# A nanobody against a glutaredoxin domain

A tryptophan on one of the target's helices offers a broad aromatic face to a binder. The target is a eukaryotic glutaredoxin domain-containing protein, and the binder is a nanobody. All structures and outcomes here are computational predictions, and none has been tested experimentally.

Target: MLEKSGTLAEDIVWSAINQNSLVLFSKSYCPYCKKTKETLAALGAKPLVFELDLREDGAAIQAFLFRLTRQSTVPNLFIKTKSVGGNDDVQALQRSGELVERLKKVRAIV

Starting nanobody: QVQLQESGGGLVQPGGSLRLSCAASGTVSLSDAAGWYRQAPGKERELVASINDGDLTLYAESVEGRFTISRDNVKNTLYLQMNSLKPEDTAMYYCRDYITGSWGQGTQVTVSS

A model of the two together, with the target as the first chain:
């Protein structure tokens, strides 16, 4: 079966992380995604969010993210094009103070 | 008007090497995020490798360790170095610019005794 010439999962992921300072791949029902969003919001950060459970192509996007980051789970956070990881990784960066520094560096917060 | 042009394909013996190039023509440069795909006869097009500005790369499992994607930012050219080629690598190879969604016309790679 030939792939359609339209939008690919690869296109969506690469465009999002190259064109936005903060991108979160998420599922709307996920409590770890909620925790990550709350942590970012407390710092004044507003990610571009992709709710994969609410998208027709969500499974394809998640499959590509596995290939790209080797992470099978959500949340899956990018600061610019750099993979941060999931909620555990975000909380670790928060505890060390590195999360704030990285967000300021890419101007995701003031 | 963004046109991508691949080059460097050809006929090669198993175990050989080829280097593919992809360049944008016209007034628009190749974007920071780009990749190589291939399509063998009777098969679906598959992702071979992707790169973003040298920081983040991805390879299909079947080519990892043998192929290297790279980019020359000065020439705005995407490369695919293909080593230890196998008959299974025979395909039409396409480059894609992920930001514009553009495809190249393709370059044929044939690996045969």
């Amino acid at each position: 079966m030939l792939e359609k010439s339209g939008t690919l999962a690869e296109d969506i992921v690469w465009s999002a992380i190259n064109q936005n300072s903060l991108v979160l791949f998420s599922k709307s029902y996920c409590p770890y995604c909620k925790k990550t969003k709350e942590t970012l919001a407390a710092l004044g950060a507003k990610p571009l969010v992709f709710e994969l459970d609410l998208r027709e192509d969500g499974a394809a996007i998640q499959a590509f993210l596995f290939r790209l980051t080797r992470q099978s789970t959500v949340p899956n956070l990018f600061i610019k094009t750099k993979s941060v990881g999931g909620n555990d990784d975000v909380q670790a960066l928060q505890r060390s103070g590195e999360l704030v520094e990285r967000l300021k560096k890419v101007r995701a917060i003031v | 008007q963004v046109q991508l042009q691949e080059s460097g394909g050809g006929l090669v013996q198993p175990g050989g090497s080829l280097r593919l190039s992809c360049a944008a023509s016209g007034t628009v440069s190749l974007s920071d995020a780009a990749g190589w795909y291939r399509q063998a006869p009777g098969k679906e097009r598959e992702l071979v490798a992707s790169i973003n500005d040298g920081d983040l790369t991805l390879y299909a499992e079947s080519v990892e360790g043998r192929f290297t994607i790279s980019r020359d930012n000065v020439k705005n050219t995407l490369y695919l170095q293909m080593n230890s080629l196998k008959p299974e690598d025979t395909a039409m190879y396409y480059c894609r610019d992920y930001i514009t969604g553009s495809w190249g016309q393709g370059t044929q790679v044939t690996v045969s005794s």

Numbering runs sequentially along each chain, without an antibody scheme. The tryptophan, W14, initially touches the binder's A33, S50, N52, L56 and Y98. Nearby, binder R96 forms a salt bridge with target D11. Each candidate makes substitutions in the current lead, initially the starting nanobody, and is compared with it.

## CDR3 and the helix around D11

The first candidate, Y98F with G101K, is strongly favored by the calculation and becomes the current lead. F98 keeps the tyrosine's packing against target E10, D11 and W14. Where glycine made no steady contact, K101 lies against target T7 and D11 and hydrogen-bonds to T7, plausibly helped by D11's negative charge. Binder R45 and W103 also reach target L2, while binder D55 loses its salt bridge to K82.

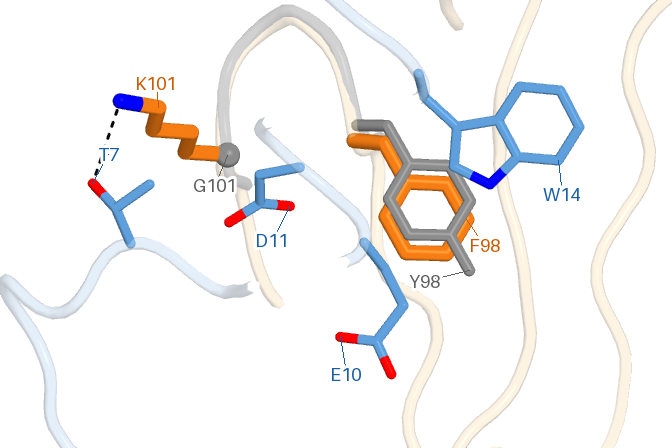
Y98F and G101K beside target T7, E10, D11 and W14, with old side chains gray, new ones orange and target residues blue. In every panel, a dashed line is a polar contact in that particular model; the description keeps to bonds found in a majority of the models.

D32N with R96K is predicted to bind much more weakly. Position 32 only grazes target N18 either way. K96 keeps the salt bridge to D11 but loses arginine's packing on target L8, and binder Y37 also loses touch with L8, suggesting that charge alone is not enough here.

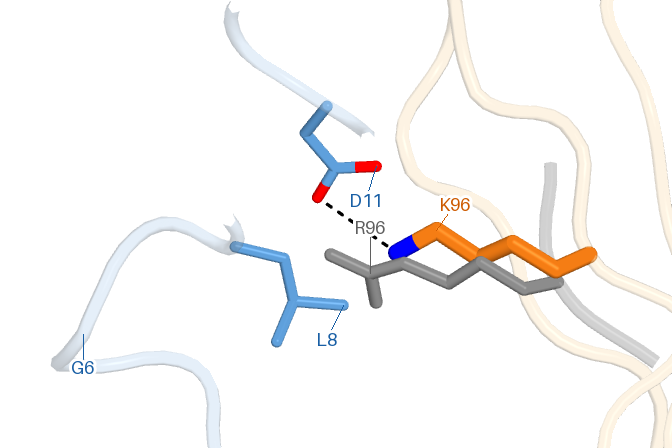
R96K with target G6, L8 and D11.

## CDR2 and the T81 loop

A34V with G54D gives a better predicted binder, and both are carried forward. Position 34 makes no steady target contact before or after. G54 merely brushed target K82, whereas D54 hydrogen-bonds to T81. That bond may explain the gain, although an internal effect of V34 remains possible.

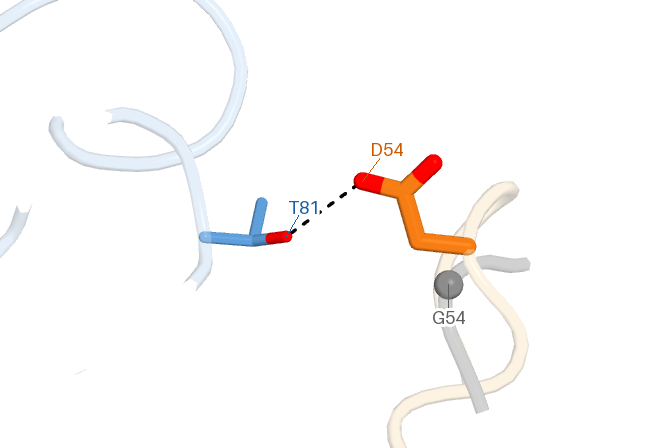
G54D beside target T81.

Combining D54S and F98N is strongly disfavored by the calculation. No reliable binding arrangement emerges, so the new contacts are unknown. The pair removes both the carboxylate that bonded to target T81 and the ring that covered E10, D11 and W14.

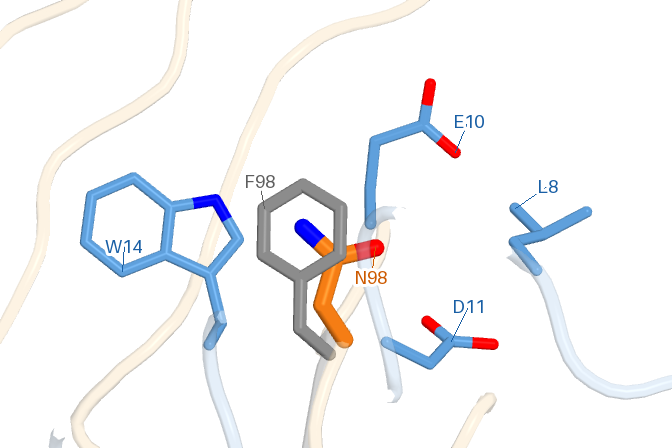
F98N laid onto the earlier design's pose, with target L8, E10, D11 and W14.

With D54W and L58I, the nanobody is predicted to bind more weakly. W54 rests against target T81 without aspartate's hydrogen bond. I58 retains leucine's contacts with target F64 and R67 and adds L68, so the lost bond is the likelier cost.

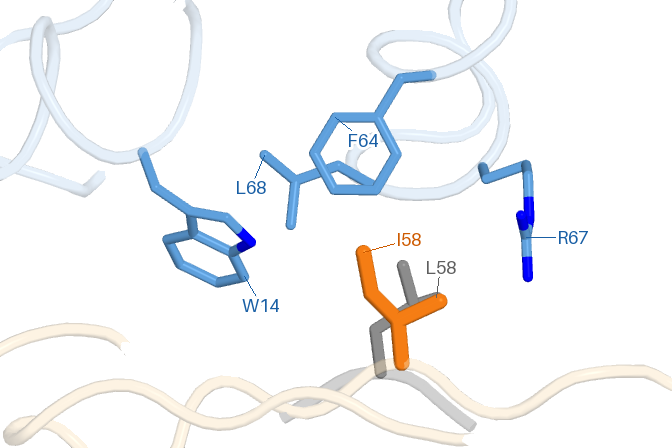
L58I among target W14, F64, R67 and L68.

## CDR3 beside S15 and Q19

F98H with I99Q makes a much poorer predicted binder. H98 hydrogen-bonds to target D11 but no longer packs on E10. Q99 trades isoleucine's packing against target S15 and Q19 for a hydrogen bond to Q19. Polar groups pay to shed water, and these bonds apparently do not repay the lost nonpolar contact.

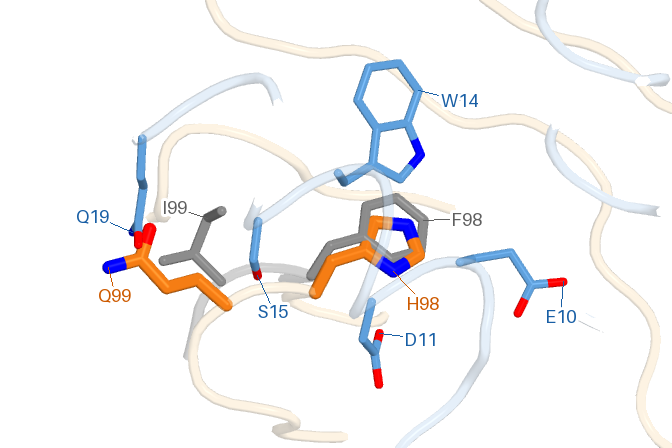
F98H and I99Q with target E10, D11, W14, S15 and Q19.

The pair I99T and K101R is disfavored by the calculation. R101 reproduces lysine's contacts with target T7 and D11, while the smaller T99 scarcely reaches S15 and Q19. Reduced packing at 99 is the more apparent explanation.

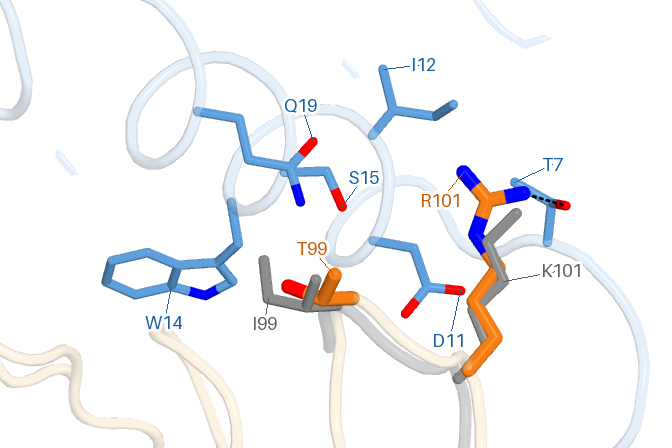
I99T and K101R near target T7, D11, S15 and Q19.

## The flanks of W14

S50M with R96L is predicted to bind far more weakly, and no dependable pose is found. Methionine may crowd target W14, where the small serine fitted, and leucine cannot replace arginine's salt bridge to D11. Either could be responsible.

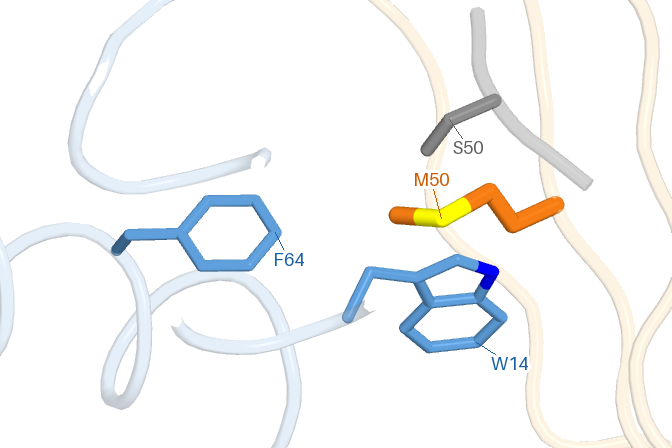
S50M beside target W14 and F64.

D32T with Y59F leaves predicted binding essentially unchanged, and the current lead stays. T32 touches target N18 more lightly than aspartate did, and either ring at 59 only skims R67. Both positions appear peripheral.

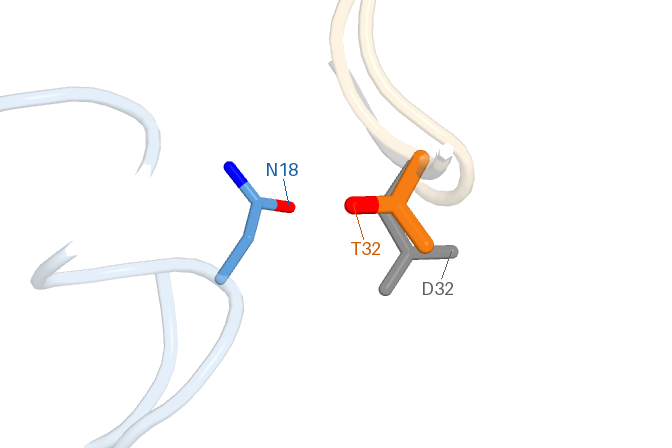
D32T beside target N18.

## CDR3 near T7 and L8

Pairing I99Q with K101Y is strongly disfavored by the calculation. The nanobody shifts on the target, and neither new residue makes steady contact. Losing isoleucine's packing on target S15 and Q19 together with lysine's hold on T7 and D11 may leave the loop poorly anchored.

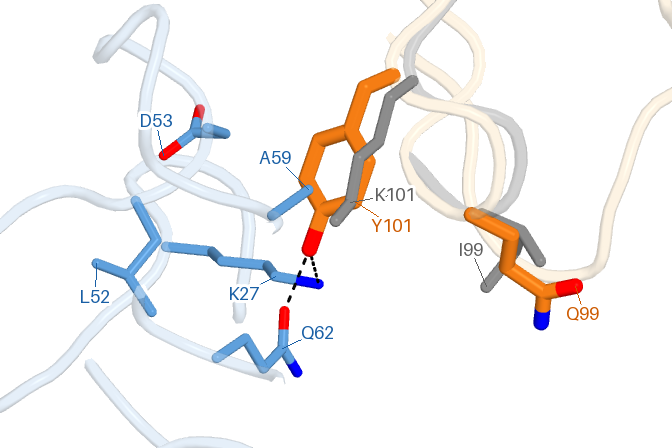
I99Q and K101Y, with the old binder laid onto the new pose near target K27, L52, D53, A59 and Q62.

D32P with R96S is a far poorer predicted binder. P32 barely reaches target N18, and S96 loses both L8 packing and the D11 salt bridge. Hydrogen bonds from binder K101 to T7 and from the F98 backbone to S15 also disappear. Arginine may help position the whole loop, though proline could also disturb the fit.

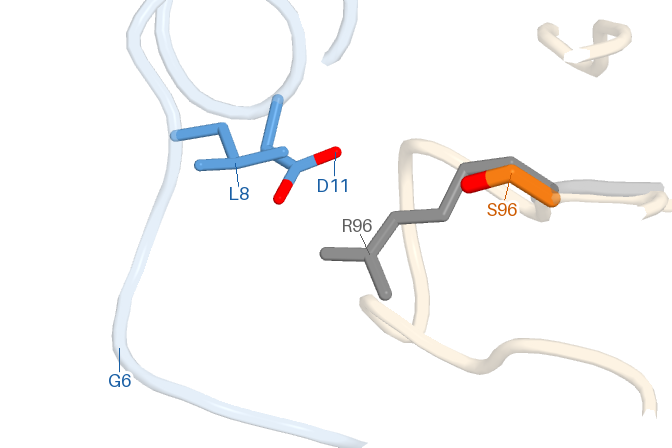
R96S with target G6, L8 and D11.

## W14 and the F64–L68 patch

Together, L56T and L58I give a nanobody predicted to bind more tightly, and this candidate becomes the current lead. T56 stays against target W14 but gives up L68, which I58 picks up alongside F64 and R67. Binder L47 gains contact with F64, while S50 eases away from W14. The β-branched pair may fit this largely nonpolar patch better. Since L58I was also in the disfavored D54W candidate, its effect alone is unknown.

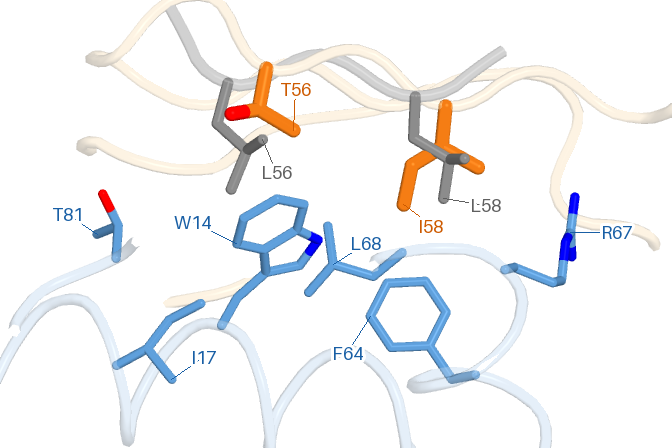
L56T and L58I with target W14, F64, R67, L68 and T81.

A33M with F98A is heavily disfavored by the calculation and yields no credible pose. Both original residues touched target W14. Methionine may overfill the space at 33, while alanine at 98 removes the ring that also covered E10 and D11.

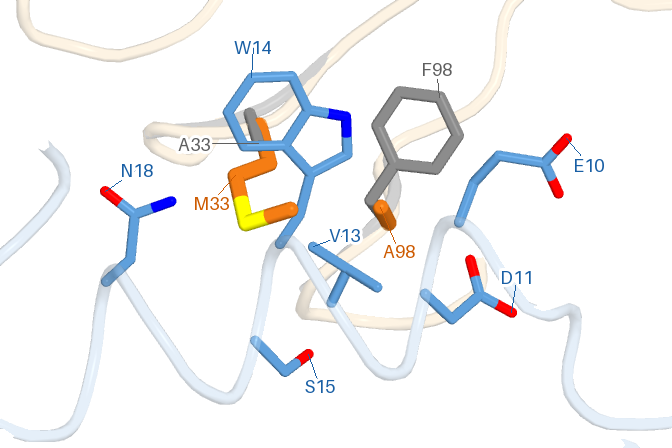
A33M and F98A laid onto the earlier design's pose, near target E10, D11, W14 and N18.

I58F with F98Y produces a poorer predicted binder. Y98 packs on the same residues as phenylalanine, but F58 leaves target F64 and touches W14. Binder S50 gains a hydrogen bond to W14, while T56 loses contact with it. The larger residue at 58 may disrupt the fit.

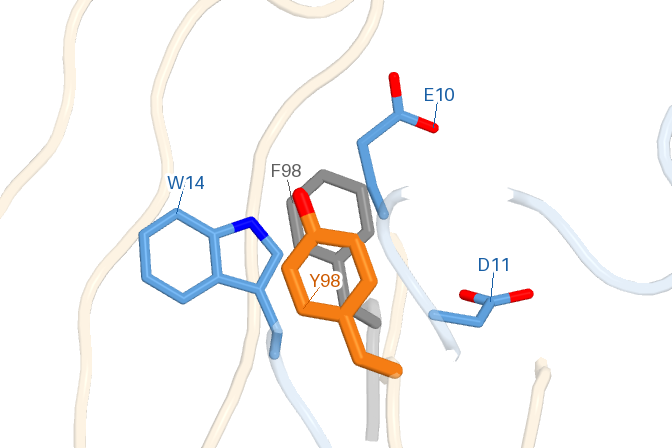
F98Y against target E10, D11 and W14.

For F98Y with K101R, the calculation shows no clear preference, so the current lead is retained. Y98 preserves the ring's packing, and its backbone hydrogen-bonds to target S15. R101 stays against D11 but bonds to S15 instead of T7. This tolerance suggests that I99T and I58F caused the earlier losses in which these substitutions took part.

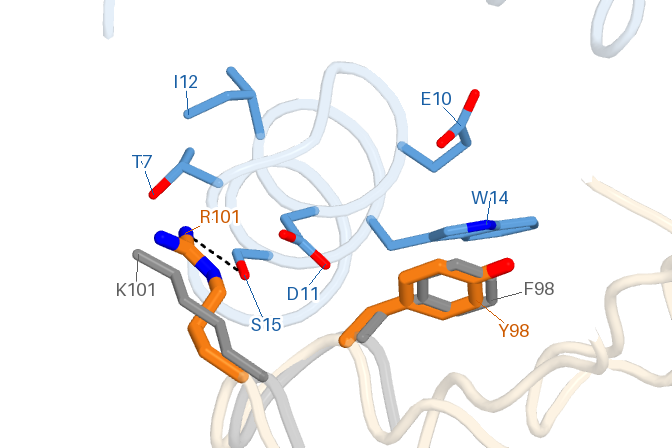
F98Y and K101R with target T7, E10, D11, W14 and S15.

S50D with Y59D is predicted to bind much more weakly, with no trustworthy pose. The original residues only brushed target W14 and R67, respectively, so lost contacts explain little. Burying a charge beside W14, or losing tyrosine's support of the nanobody fold, could be costly.

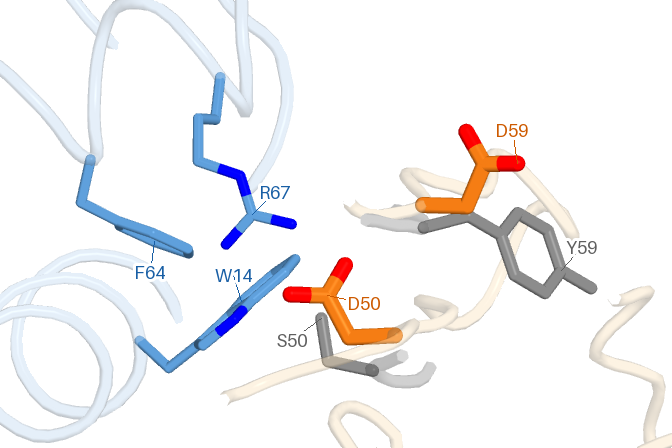
S50D and Y59D near target W14, F64 and R67.

## The whole interface

The best design overall carries A34V, G54D, L56T, L58I, Y98F and G101K. It has a confidently modelled interface and is predicted to bind far more tightly than the start.

Final nanobody: QVQLQESGGGLVQPGGSLRLSCAASGTVSLSDAVGWYRQAPGKERELVASINDDDTTIYAESVEGRFTISRDNVKNTLYLQMNSLKPEDTAMYYCRDFITKSWGQGTQVTVSS

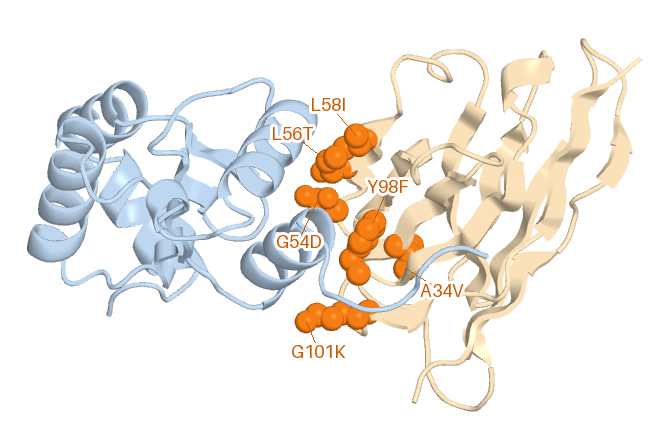
The final complex, with the target pale blue, the binder pale orange and side chains that differ from the start as orange spheres.

Because substitutions came in pairs, preferences at single positions are inferences. The predictions favor a CDR3 that covers the helix bearing target D11 and W14. That means arginine at 96 for D11 and L8, phenylalanine or tyrosine at 98 against E10, D11 and W14, isoleucine at 99 by S15, and lysine or arginine at 101 near D11.

Around W14 they favor small residues at 33 and 50, with threonine at 56 paired with isoleucine at 58, which covers target F64, R67 and L68. Aspartate at 54 supplies a hydrogen bond to T81. Unchanged binder residues complete the interface: N52 bonds to target N18, Y37 to E10, and R45, Y94 and W103 pack on L2.

The predictions argue against replacing R96, putting small or strongly polar residues at 98, or making 99 polar. They also discourage added bulk at 33, 50 or 58, a large aromatic at 54 or 101, and acidic residues at 50 and 59 together.